Side-chain edits to a minibinder for a Dokdonia dehydratase

The starting design is a 92-residue minibinder that rests two helices and nearby loops against a putative pterin-4-alpha-carbinolamine dehydratase from Dokdonia.

Target sequence: MKLTDDQINNRLEDFPDWEYDDNAIHTTIEFENFREVFATMTRIAFECEKMDHHPTWTNTYNELEISLNTHDADGVTEKDFDLAAAIDDILGA

Starting design: MEFILNKKKAITFARVLTFLISGNKESFENIDVDIELIENEDDGTYTVKITLSVKDPSKPLLFTKEEYKEVMKISFEDLIAGDDEPHTMRLN

The binder's first helix lays V16, F19 and L20 across a largely hydrophobic patch that includes target F38, A45, F46 and W57. The following loop runs past target F34 and N59, while the second helix lies along the target helix from R35 to F46. All structures and binding outcomes here are computer predictions, not measurements. Each variant makes one edit to the baseline, the best design so far.

First comes N24S; relative to the baseline, predicted binding improves. In the loop after the first helix, asparagine lies against target M41 and N59. Serine gives up M41 but hydrogen-bonds to N59, suggesting that a short polar side chain suits this target strand. Binder L62 and Y68 also gain contacts, and N24S joins the baseline.

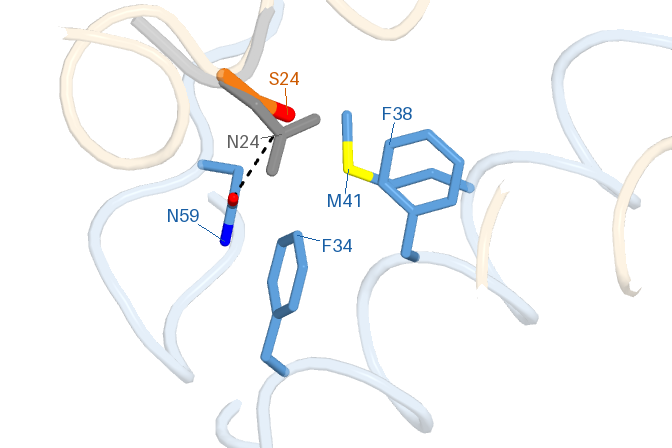
N24S near target M41 and N59, with the old side chain gray, the new one orange and target residues blue. Here and below, any dashes link polar atoms that lie close in one sampled model; the text counts only contacts that most of the models share.

Taken alone, the V16L variant may well bind less tightly than the baseline, the prediction suggests. Valine in the first helix touches target A45, F46 and E49, whereas leucine keeps only F46. Binder T12 and L20 lose contacts too, so the longer side chain probably disturbs how the helix sits.

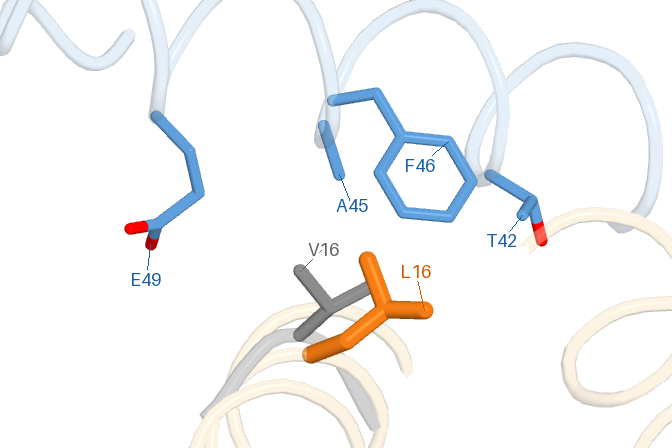
V16L beside target A45, F46 and E49.

With D78Y, predicted affinity is about maintained. Tyrosine keeps this second-helix aspartate's contacts with target T42 and F46 and adds R43, while binder V16 loses target A45. The ring brings no clear net benefit, and the baseline stands.

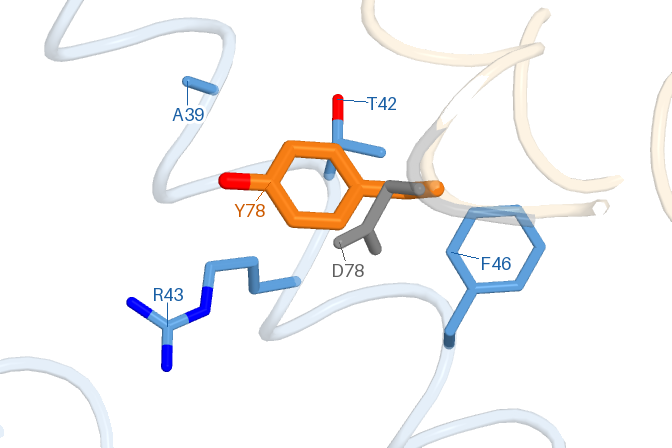
D78Y with target T42, R43 and F46.

L79F leaves predicted affinity roughly as it is. Either side chain reaches target F46 from the second helix. Binder T12 and D78 lose their hold on that ring, so phenylalanine may simply trade one contact for others.

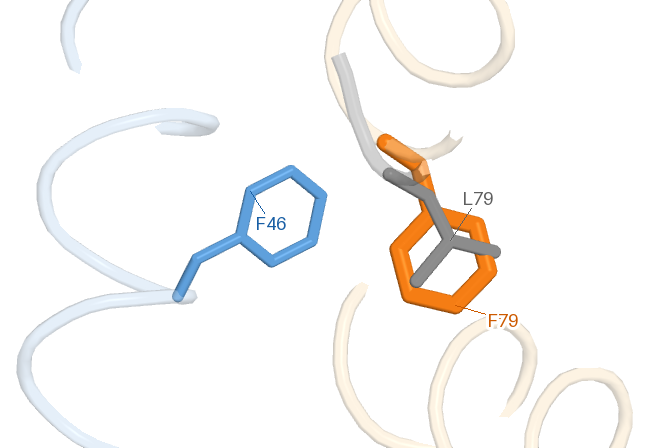
L79F next to target F46.

For L62I, predicted binding deteriorates sharply relative to the baseline. This loop leucine leans on target Y61, but with isoleucine the binder cannot be placed reliably. Branching closer to the backbone might strain the loop, though there are no trustworthy new contacts to explain the loss.

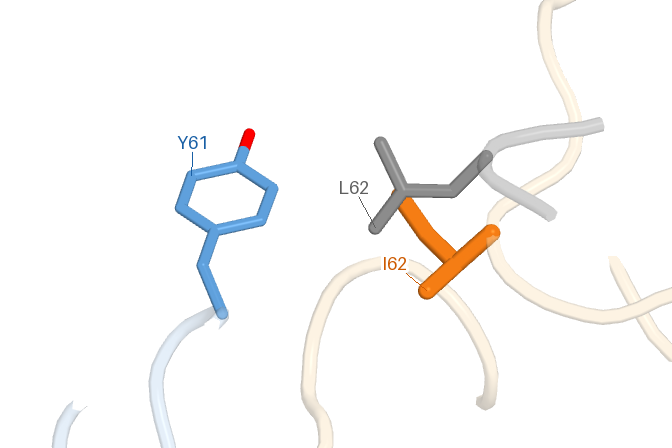
L62I overlaid on the baseline's pose, near target Y61.

On its own, F28R is predicted to bind less tightly than the baseline. The loop phenylalanine nestles against target F34 and F38, while arginine finds no lasting partner. Binder K25 and E26 gain hydrogen bonds, but these apparently cannot make up for replacing an aromatic contact with a charge.

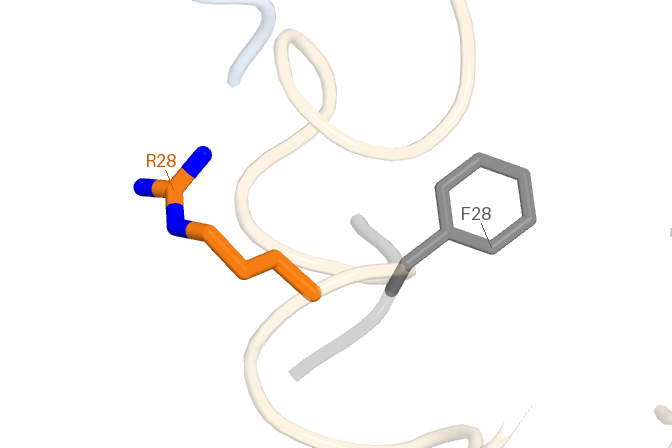
F28R, with the earlier binder overlaid on the variant's pose.

With G23L, predicted affinity worsens. Glycine ends the first helix with a backbone hydrogen bond to target N59. Leucine keeps it and adds target M41 and W57, but binder F19 loses target A45, H54 and P55. The added bulk seems to cost a neighbor its seat.

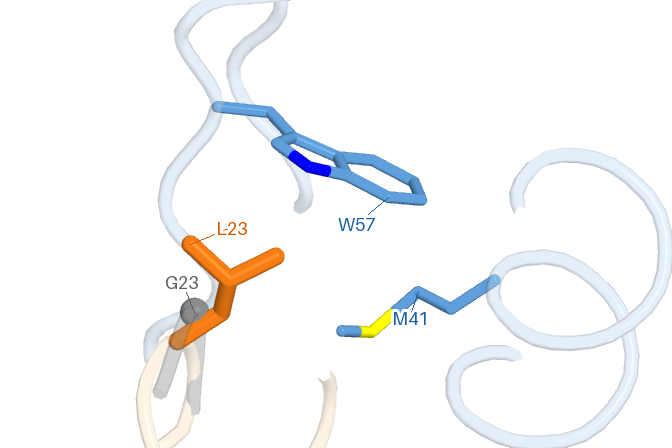
G23L beside target M41 and W57.

F19W leaves computed affinity essentially unchanged. Like phenylalanine, tryptophan reaches from the first helix to target A45, H54, P55 and W57, and it adds C48, while binder L20 loses target A45. The site appears to accept a larger ring without rewarding it, and F19 stays.

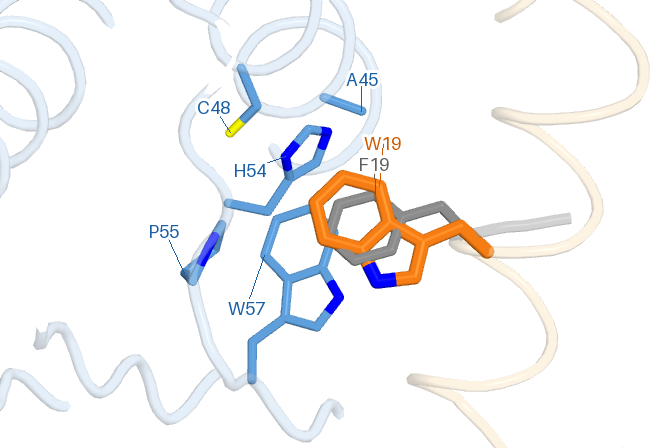
F19W among target A45, C48, H54, P55 and W57.

For S75D, predicted binding falls far below the baseline. Serine in the second helix hydrogen-bonds to target T42, and with aspartate no dependable bound arrangement emerges. One plausible reason is the cost of burying a negative charge where a small hydroxyl fits.

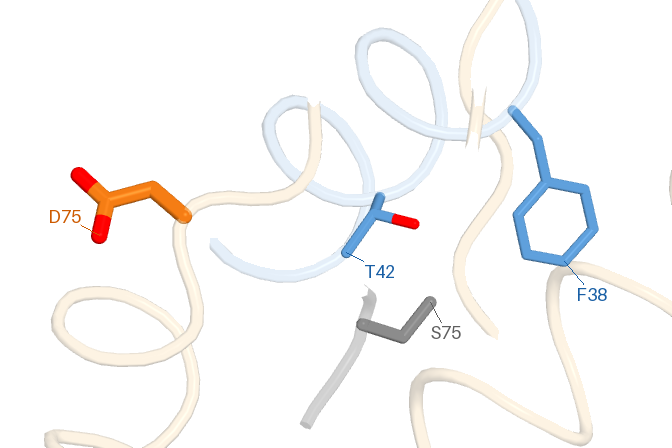
S75D overlaid on the baseline's pose, near target F38 and T42.

Taken alone, E70H is expected to bind about as tightly as the baseline. The second-helix glutamate only grazes target R35, while histidine rests against it. Binder V71 gains contact with that arginine as I74 loses it, which looks like an even exchange. The edit is not kept.

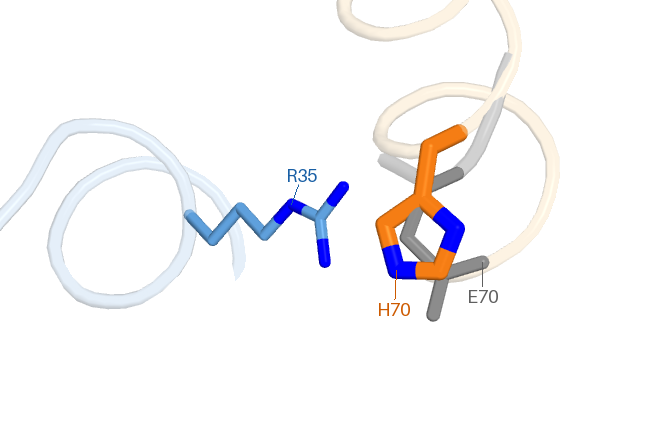
E70H next to target R35.

With G23D, modelled affinity worsens. Aspartate touches and hydrogen-bonds to target W57, but glycine's backbone bond to target N59 disappears, and binder F19 loses target P55. Since both a hydrophobic and a charged replacement fare worse, this helix end probably has little room for a side chain.

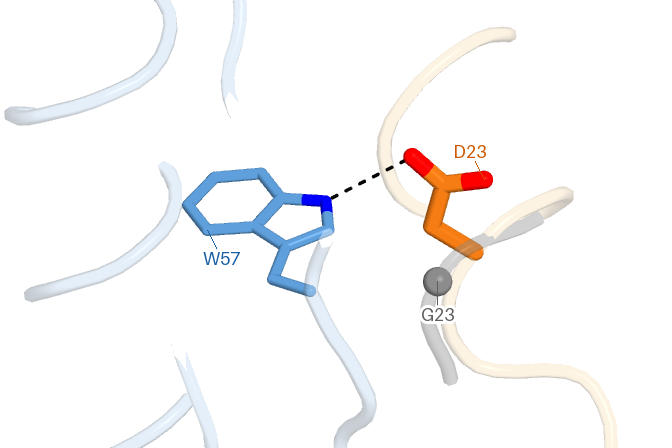
G23D beside target W57.

L20F weakens predicted affinity. From the first helix, leucine meets target F38, M41, T42, A45 and W57, of which phenylalanine retains only W57. The following binder loop also loses contacts with target F34 and N59. Both side chains are hydrophobic, so shape is the likely problem.

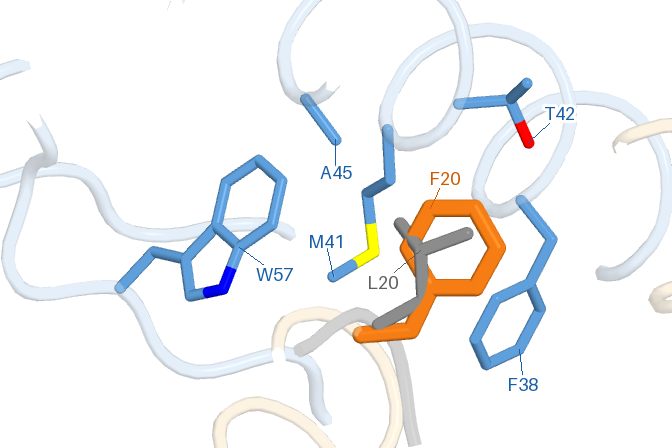
L20F among target F38, M41, T42, A45 and W57.

For E26F, predicted binding stays about level with the baseline. The loop glutamate brushes target T60 and Y61, and phenylalanine settles more fully against both. The closer contact brings no evident advantage, so E26 remains.

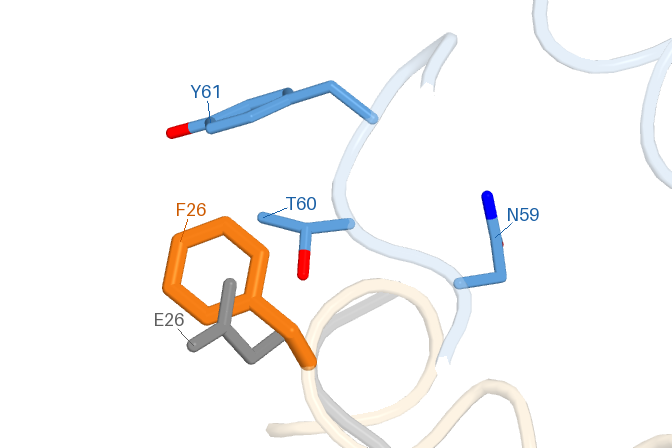
E26F near target N59, T60 and Y61.

By itself, D78L is predicted to bind more tightly than the baseline. Aspartate touches target T42 and F46, whereas leucine covers A39, T42 and R43, and binder E70 now rests against target R35. Tyrosine also removes the charge here without helping, so leucine's aliphatic shape probably matters. D78L is carried forward alongside N24S.

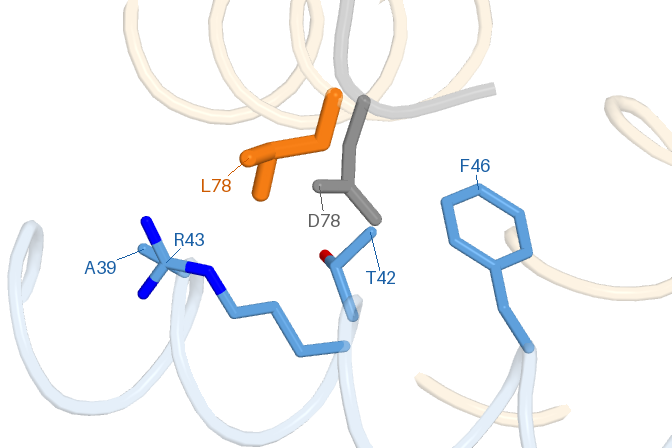
D78L with target A39, T42, R43 and F46.

With S27N, predicted affinity improves. Asparagine preserves the loop serine's contact with target F34 and adds hydrogen bonds to target N59 and the backbone of Y61. Its amide reaches farther and can both donate and accept, which likely suits these polar partners. S27N enters the baseline.

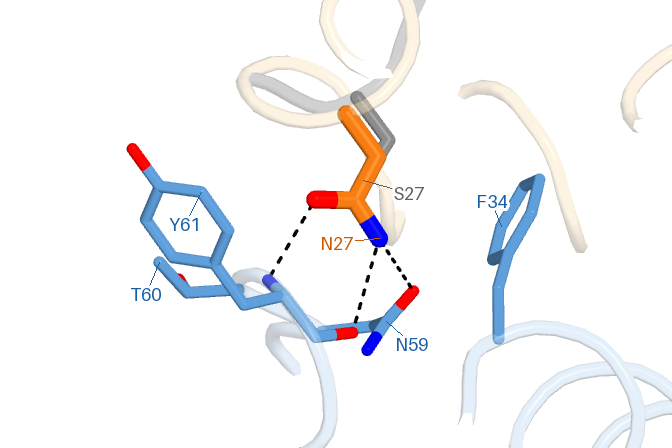
S27N near target F34, N59 and Y61.

E70D leaves predicted affinity much as it is. In the current baseline, glutamate both lies against target R35 and forms a salt bridge with it. The shorter aspartate keeps just the bridge, suggesting that the extra contact matters little. E70 stays.

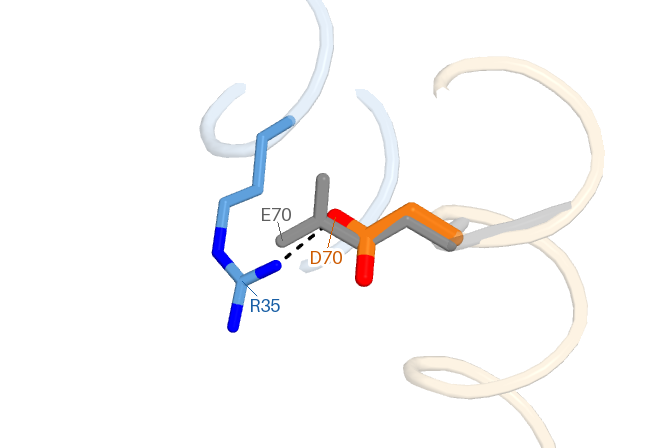
E70D next to target R35.

For V16G, predicted binding deteriorates greatly relative to the baseline. Valine's contacts with target A45 and F46 vanish, although binder L20 picks up A45. Glycine probably leaves a hole in the interface, and its flexibility may also loosen the first helix.

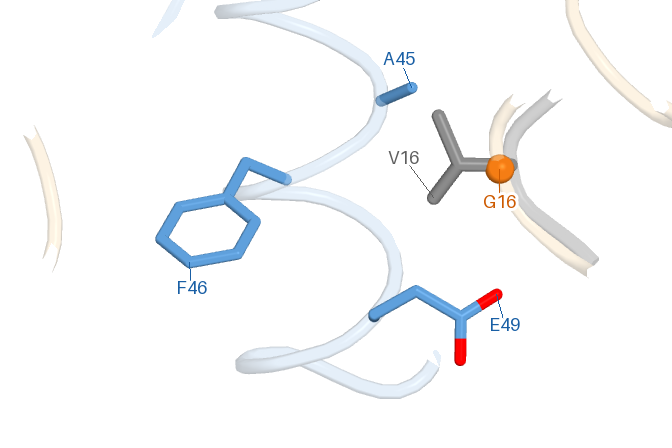
V16G beside target A45, F46 and E49.

The best design overall is N24S+S27N+D78L. It is predicted to bind far better than the start, and its interface is modelled with confidence.

Final design: MEFILNKKKAITFARVLTFLISGSKENFENIDVDIELIENEDDGTYTVKITLSVKDPSKPLLFTKEEYKEVMKISFELLIAGDDEPHTMRLN

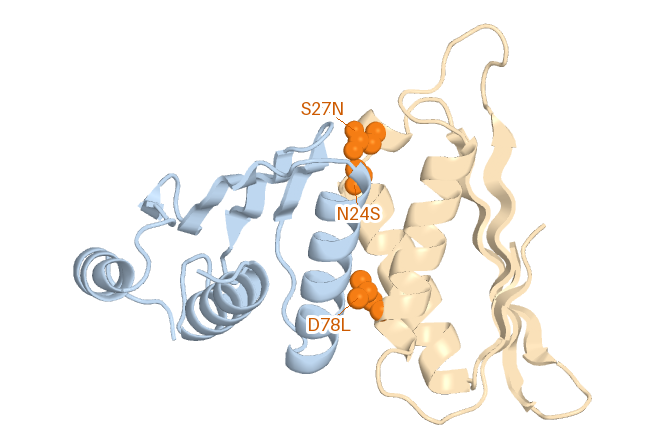
The final complex, with the target pale blue, the binder pale orange and the side chains from N24S+S27N+D78L as orange spheres.

Against this target, the predictions favor a closely fitted hydrophobic first helix: valine at binder position 16 for target A45 and F46, phenylalanine or tryptophan at 19, leucine at 20, and glycine at 23 beside target W57. In the binder's loops, they favor serine at 24 and asparagine at 27 to hydrogen-bond around target N59, phenylalanine at 28 against target F34 and F38, and leucine at 62 against target Y61. On the second helix, they favor serine at 75 and leucine at 78, both meeting target T42.

Binder positions 26, 70 and 79 tolerate the replacements tried. The changes to avoid, by these predictions, are lengthening or removing the side chain at 16, a ring at 20, added bulk at 23, arginine at 28, isoleucine at 62 and a negative charge at 75.